# A helical minibinder against a ChrR cupin-like protein

The starting design is a 63-residue minibinder that lays its second and third helices across a loop-rich surface of a bacterial ChrR cupin-like domain-containing protein. All structures and binding outcomes here are computer predictions, not measurements.

Target sequence: MTKPHKEFISLDMNEGWASPPGYPSSIQQKILASDIDEERKTGSRTRLLRFDPGAFTTAPFVHDHWEEVYLVSGDLTVGNDENGNGGEAFGAPTYACRPPAVYHGPFKSNEGCVLYEIHYYEDSVSKP

Starting binder sequence: RELTPEERAILAQAEAYVKAGDPAASGRYVYDHIADSDDYQAVIFVLYRRNRPLFLEMRRENR

Here is the predicted structure of the unmutated complex.
């Protein structure tokens, strides 16, 4: 893993946001550090994920990497239906650790939220 | 959107895994058989809509 060394840096929370693939425009990520390679299944990614107030997803996600998530601020509901109703609500702080191939979500935020997330592959050796 | 015949077959197997109490096998199966993320999300959407009570129960078992 060859992410650059970054020693305490100020984050501009008004810049560098974009929606990940498959997410609505009301849910955006800001990548802090990444050397992830999805094709080779190597590396890791640290990101912030931000929900606008009322944003929700309609189906669970699945992926082949580990995911650790910390709710930094706001609220997060897990298990809403396709209309954004129902599920179980959590407030900051809260934490999740997900092995590969585990369904997770869908998610909703009523007031808006920020998540700190780490994605990583554990069993791959990169071969140039 | 409508699922293709191949996606419907994948959905049926993934649903069988969930109903047998093995959601990890279900997630692995969907991920391994559909490369495009928009496509496997379409399958998972139908799977979830059909089986939401089971998904909620399985999530709470891991709290």
């Amino acid at each position: 893993m060859t992410k650059p060394h970054k020693e305490f840096i100020s984050l501009d929370m008004n810049e560098g946001w974009a929606s990940p693939p498959g997410y609505p425009s009301s849910i955006q990520q800001k990548i802090l550090a990444s050397d992830i390679d999805e094709e080779r299944k190597t590396g890791s990614r640290t990101r912030l994920l931000r929900f606008d107030p009322g944003a929700f997803t309609t189906a669970p996600f699945v992926h082949d990497h580990w995911e650790e998530v910390y709710l930094v601020s706001g609220d997060l509901t897990v298990g809403n239906d396709e209309n954004g109703n129902g599920g179980e609500a959590f407030g900051a702080p809260t934490y999740a650790c997900r092995p590969p191939a585990v369904y997770h979500g869908p998610f909703k935020s009523n007031e808006g939220c920020v998540l700190y997330e780490i994605h990583y592959y554990e069993d791959s050796v990169s071969k140039p | 959107r409508e699922l293709t015949p191949e996606e419907r077959a994948i959905l049926a197997q993934a649903e069988a895994y969930v109903k047998a109490g093995d959601p990890a096998a279900s997630g692995r199966y969907v991920y391994d058989h559909i490369a495009d993320s928009d496509d496997y999300q379409a399958v998972i959407f139908v799977l979830y809509r059909r089986n939401r009570p089971l998904f909620l129960e399985m999530r709470r078992e891991n709290r």

On binder helix 2, S26 hydrogen-bonds to target Y103 and R28 pairs with target D64. Helix 3 gathers I44, L47 and F55 around the same tyrosine, while F45 and Y48 cover the target's T58–P60 stretch. Binder arginines meet the target's acidic E82 and E88. Each variant is built on, and compared with, the working design, meaning the best design up to that point.

## 1. A24R

With A24R, predicted binding is stronger. The alanine on helix 2 only grazes target A101, whereas arginine reaches target P99 and V102. No salt bridge appears, so the benefit probably comes from laying a long side chain against these nonpolar residues. The edit is carried forward.

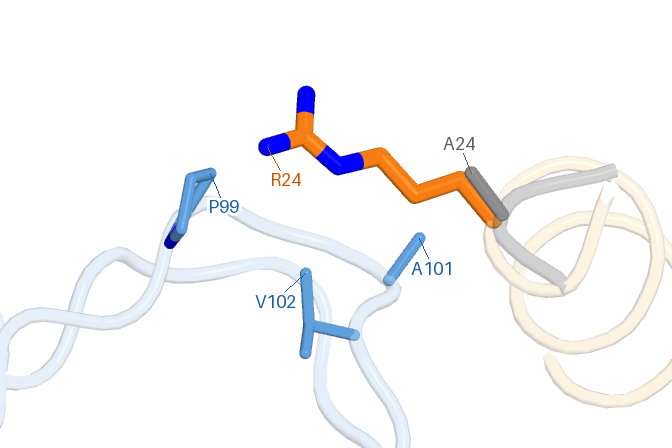
A24R near target P99, A101 and V102, with the old side chain gray, the new one orange and target residues blue. These views use one predicted model apiece and draw its polar contacts as dashes; the text follows the consensus of the predictions, so the two can differ.

## 2. S26L

S26L makes the modelled interaction much weaker. Leucine still touches target Y103 but loses the hydrogen bonds that serine makes to it. Binder L47 also loses Y103, and binder Y31 and I44 lose target V62, suggesting that the bulkier residue unseats its neighbours. The working design keeps serine.

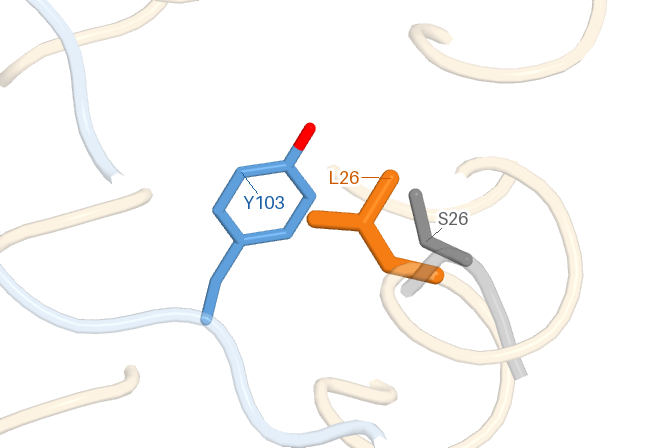
S26L beside target Y103.

## 3. R59Y

Predicted affinity rises with R59Y. Arginine, late in helix 3, rests against target V78. Tyrosine keeps that contact, extends to target H104 and G105, and hydrogen-bonds to the G105 backbone. A ring with a polar tip seems well suited to a site offering both nonpolar surface and an accessible peptide group. Y59 joins the working design.

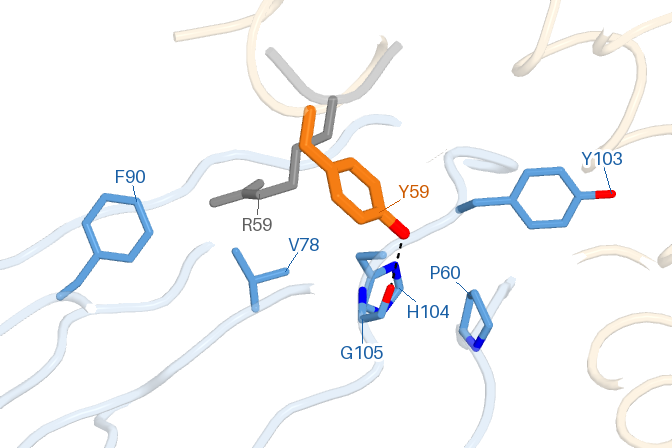
R59Y among target V78, H104, G105 and nearby residues.

## 4. Y31F, I44V and R50L

Together, Y31F, I44V and R50L lower predicted affinity. Removing the hydroxyl at binder position 31 removes a hydrogen bond to target K41, and both F31 and the shorter V44 lose touch with target V62. Position 50 has no lasting target contact in either form. Poorer coverage of V62 is a plausible cause, but no single edit can be blamed, and none is kept.

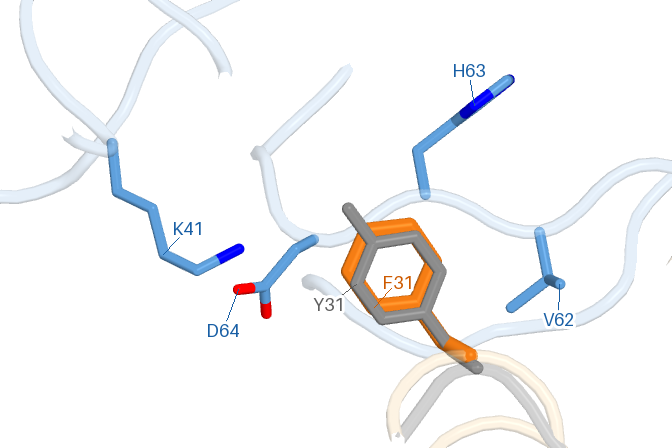
Y31F with target K41, V62, H63 and D64.

## 5. Y31L

Y31L leaves predicted binding about the same. Leucine gives up the hydrogen bond to target K41, stays against target V62, H63 and D64, and adds target A101. Either the bond contributes little or the new contact offsets it. The working design is unchanged.

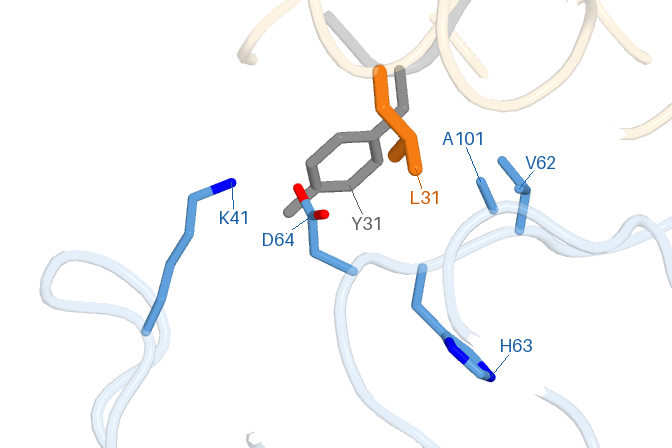
Y31L with target K41, V62, H63, D64 and A101.

## 6. G27A

Predicted affinity holds roughly steady with G27A. The helix 2 glycine makes a backbone hydrogen bond to target Y103; alanine instead nestles against target V102 and Y103, while binder R24 loses its contact with target A101. There appears to be room for a methyl group but no net reward, so glycine stays.

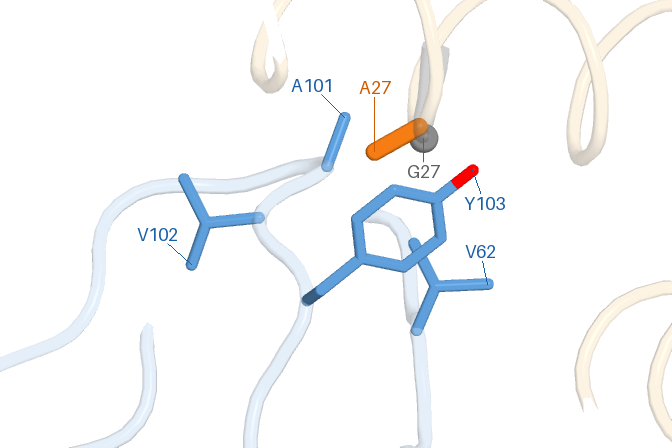
G27A near target V62, A101, V102 and Y103.

## 7. S37F

After S37F, the modelled interaction is essentially unchanged. The serine, early in helix 3, has no consistent partner, while phenylalanine reaches target G22 and F61. Added contact does not always improve a prediction, and the edit is not retained.

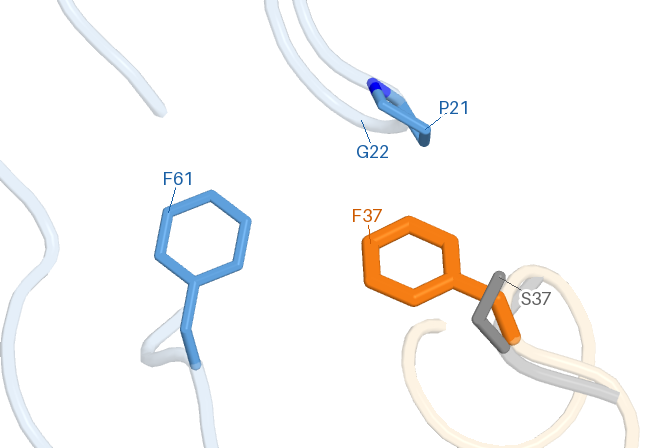
S37F near target P21, G22 and F61.

## 8. Y59I

Y59I sharply lowers predicted affinity. The binder can no longer be placed reliably, so its new contacts cannot be read. A short, branched isoleucine presumably cannot span target V78, H104 and G105, and it has no hydroxyl to offer the G105 backbone. Tyrosine remains.

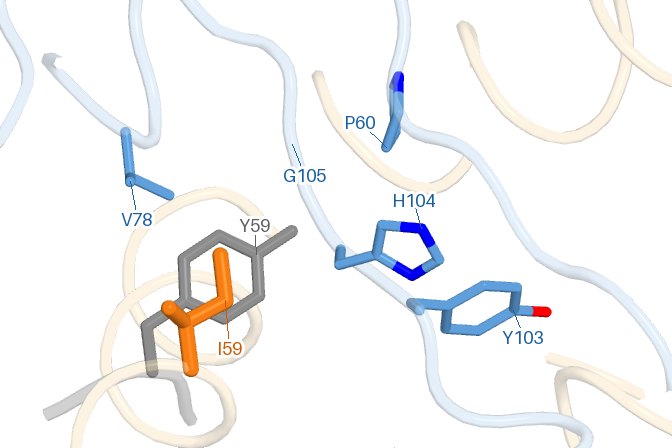
Y59I with target P60, V78, Y103, H104 and G105.

## 9. Y59F

Predicted binding is far weaker with Y59F. Only a hydroxyl is removed, yet the hydrogen bond to target G105 disappears and the binder shifts. F59 now lies against target Y103, binder R24 leaves its target loop, and binder Y31 and Y40 meet target K127.

Both nonpolar replacements fare badly, while the original arginine is less costly. This suggests that position 59 needs reach and a polar end, which tyrosine supplies best among the residues tried. Y59 is retained.

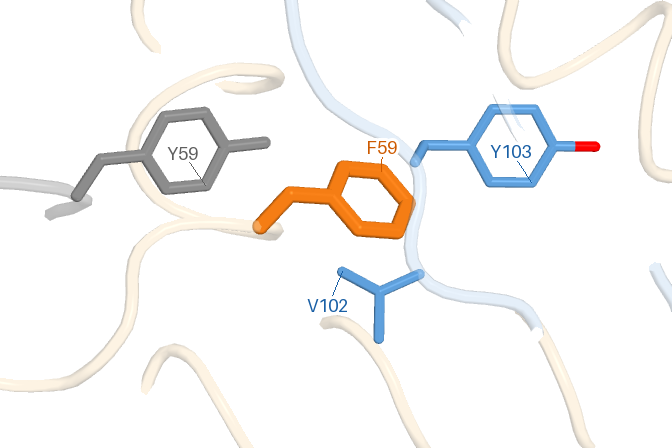
Y59F near target V102 and Y103, with the old binder laid onto the new pose.

## 10. F45I

The modelled interaction gets weaker with F45I. From helix 3, phenylalanine spreads over target T58, A59 and E82, but isoleucine touches only A59. A side chain branched close to the backbone may fit this patch poorly. The working design keeps F45.

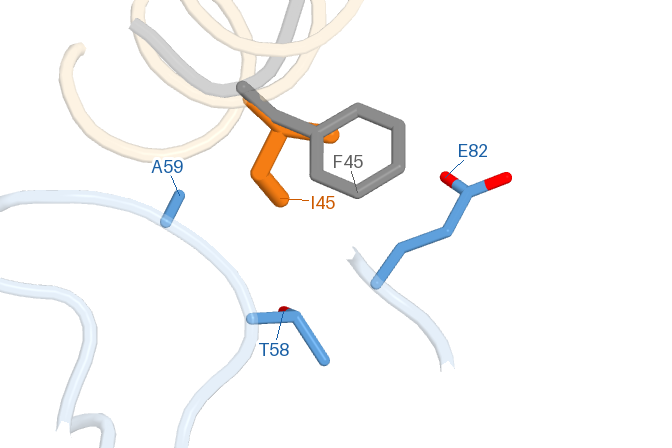
F45I beside target T58, A59 and E82.

## 11. R63K

Predicted affinity falls with R63K. The binder's terminal arginine forms a salt bridge with target E88, which lysine only brushes. Binder R60 picks up a bridge to E88, but binder Y59 loses target H104. Charge alone seems insufficient; arginine's longer reach and broad guanidinium group may matter. The edit is dropped.

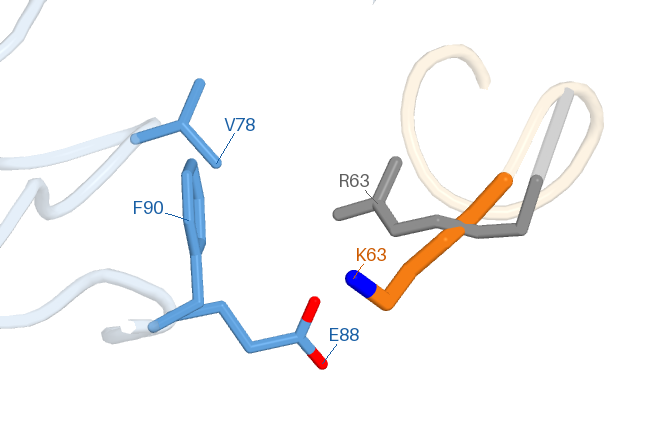
R63K near target V78, E88 and F90.

## 12. L47N

L47N gives much weaker predicted binding. Leucine on helix 3 sits against target Y103, whereas the asparagine variant has no dependable placement on the target. A polar amide is probably a poor substitute for hydrocarbon beside that ring. Leucine stays.

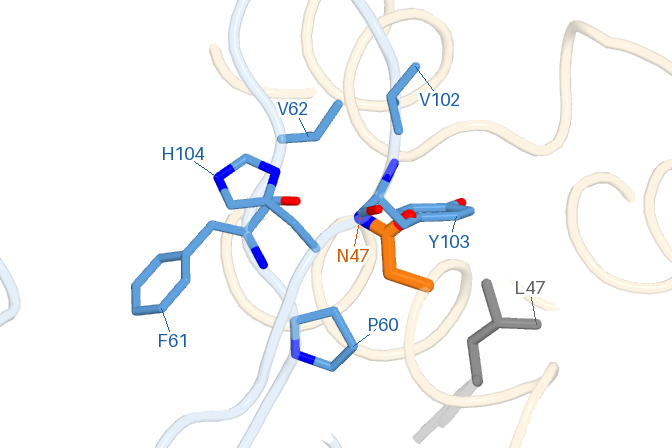
L47N near target P60, V62 and Y103, with the variant laid onto the earlier design's pose.

## 13. G27S, L47K and R63E

Combining G27S, L47K and R63E makes predicted affinity far lower, and no trustworthy bound arrangement emerges. In the working design, G27 and L47 both engage target Y103, and R63 pairs with target E88. Serine might crowd the tyrosine, lysine brings charge to a nonpolar contact, and glutamate could repel E88. Their effects cannot be separated, and all are discarded.

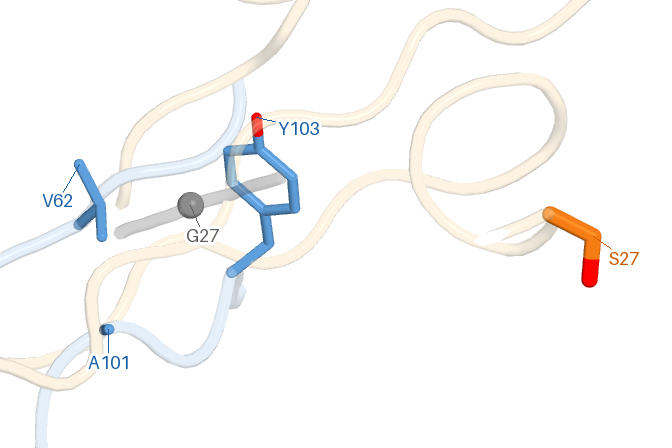
G27S near target V62, A101 and Y103, with the variant laid onto the earlier design's pose.

## 14. P23F, Y31L and Y40R

Combining P23F, Y31L and Y40R makes predicted affinity higher. Position 23 on helix 2 only skims target A101 and Y103, before and after. L31 again trades the hydrogen bond to target K41 for contact with A101. On helix 3, R40 gives up the tyrosine's contact with target V62 and finds no steady replacement.

These contacts do not explain the gain. Y31L alone is neutral, which points to the other edits or to the combination. All three enter the working design.

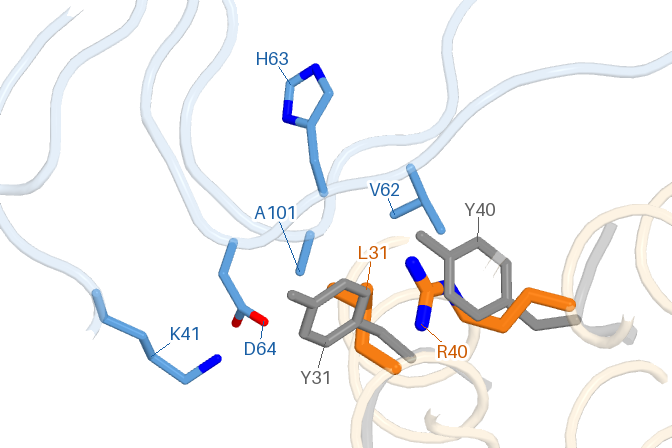
Y31L and Y40R with target K41, V62, H63, D64 and A101.

## 15. R28M, I44D and R63K

With R28M, I44D and R63K, predicted binding is weaker. Methionine keeps contact with target A101 but forfeits the salt bridge to target D64. Aspartate remains against target P60 and Y103 and hydrogen-bonds to the latter, while binder S26 loses its own bonds to that residue. This time K63 preserves the contacts with target E88 and F90. The lost charge pair and a carboxylate in nonpolar surroundings are both possible costs, though neither is isolated. The variant is set aside.

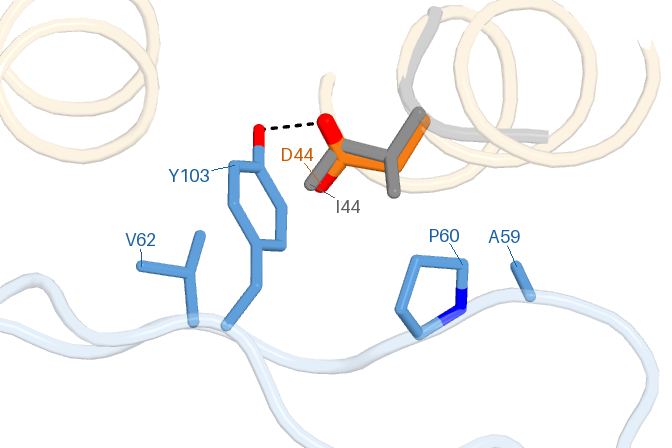
I44D among target A59, P60, V62 and Y103.

## 16. F45M

F45M makes little difference to predicted affinity. Like isoleucine earlier, methionine keeps target A59 and loses target T58 and E82, so those losses alone cannot explain the isoleucine result. A flexible, unbranched chain may be easier to accommodate, although the working design also differs between the two comparisons. F45 stays.

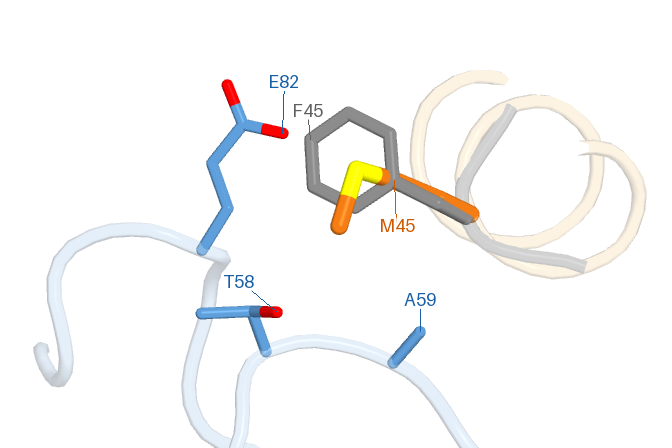
F45M beside target T58, A59 and E82.

## 17. F23D

The modelled interaction gets far weaker with F23D. Phenylalanine makes only glancing contact with target A101 and Y103, and aspartate makes none that persists. So small a change in contacts does not account for so large an effect. Since proline and phenylalanine are both tolerated, negative charge may be unfavorable here. F23 is kept.

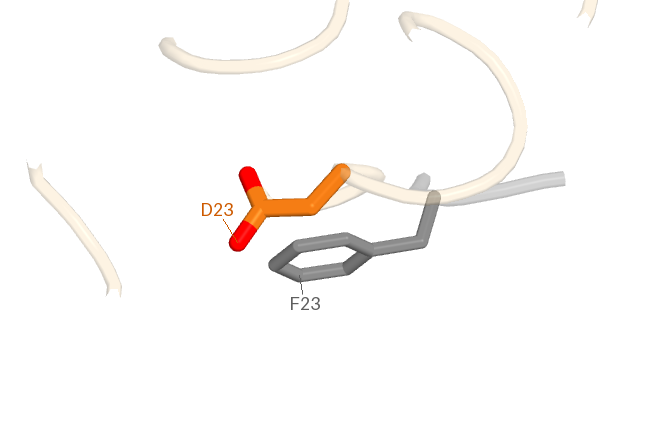
F23D with the old binder laid onto the new pose and no target residue close enough to draw.

## 18. S26V, Q41L and R63H

Predicted affinity falls steeply with S26V, Q41L and R63H. Valine touches target Y103 without serine's hydrogen bonds. On helix 3, L41 loses glutamine's hydrogen bond to the target P60 backbone and its contact with target F61. Histidine scarcely reaches target E88 and F90, and the salt bridge is gone. Binder L47 also loses Y103, echoing S26L, but any of the edits could contribute. None is adopted.

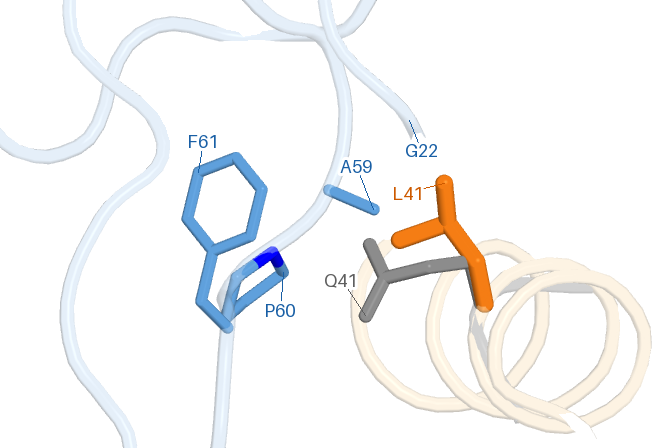
Q41L near target G22, A59, P60 and F61.

## The final design

The best design overall is variant 14, carrying P23F, A24R, Y31L, Y40R and R59Y. Its predicted binding is much stronger than that of the starting design, and its interface is modelled with confidence.

Final binder sequence: RELTPEERAILAQAEAYVKAGDFRASGRYVLDHIADSDDRQAVIFVLYRRNRPLFLEMYRENR

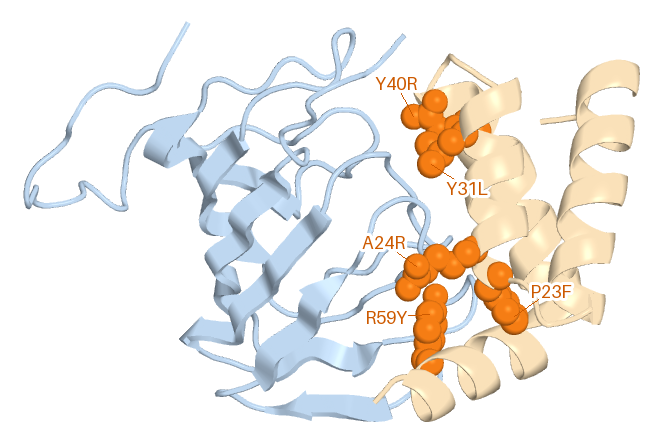
The whole final complex, with the target pale blue, the binder pale orange and side chains that differ from the start as orange spheres.

## What this target wants from a binder

The predictions favor a binder that surrounds target Y103, with a small hydrogen-bonding serine at position 26 and a nonpolar leucine at 47, accompanied by I44 and F55. They favor tyrosine at 59, bonded to the target G105 backbone, and a long arginine at 24 against target P99 and V102. Arginine is also preferred at 63, opposite target E88.

Binder R28, paired with target D64, and Q41, bonded to the target P60 backbone, look worth preserving, though the evidence comes from combined edits. Binder Y48, R49, R52 and L56 line the target's G79–E82 loop but, like F55, are untested. There is more freedom at binder position 31 (tyrosine or leucine), 45 (phenylalanine or methionine), 27 (glycine or alanine) and 37 (serine or phenylalanine).

The predictions disfavor larger nonpolar residues at 26, polar residues at 47, aspartate at 23, isoleucine at 45 and a purely nonpolar side chain at 59, even one as close to tyrosine as phenylalanine.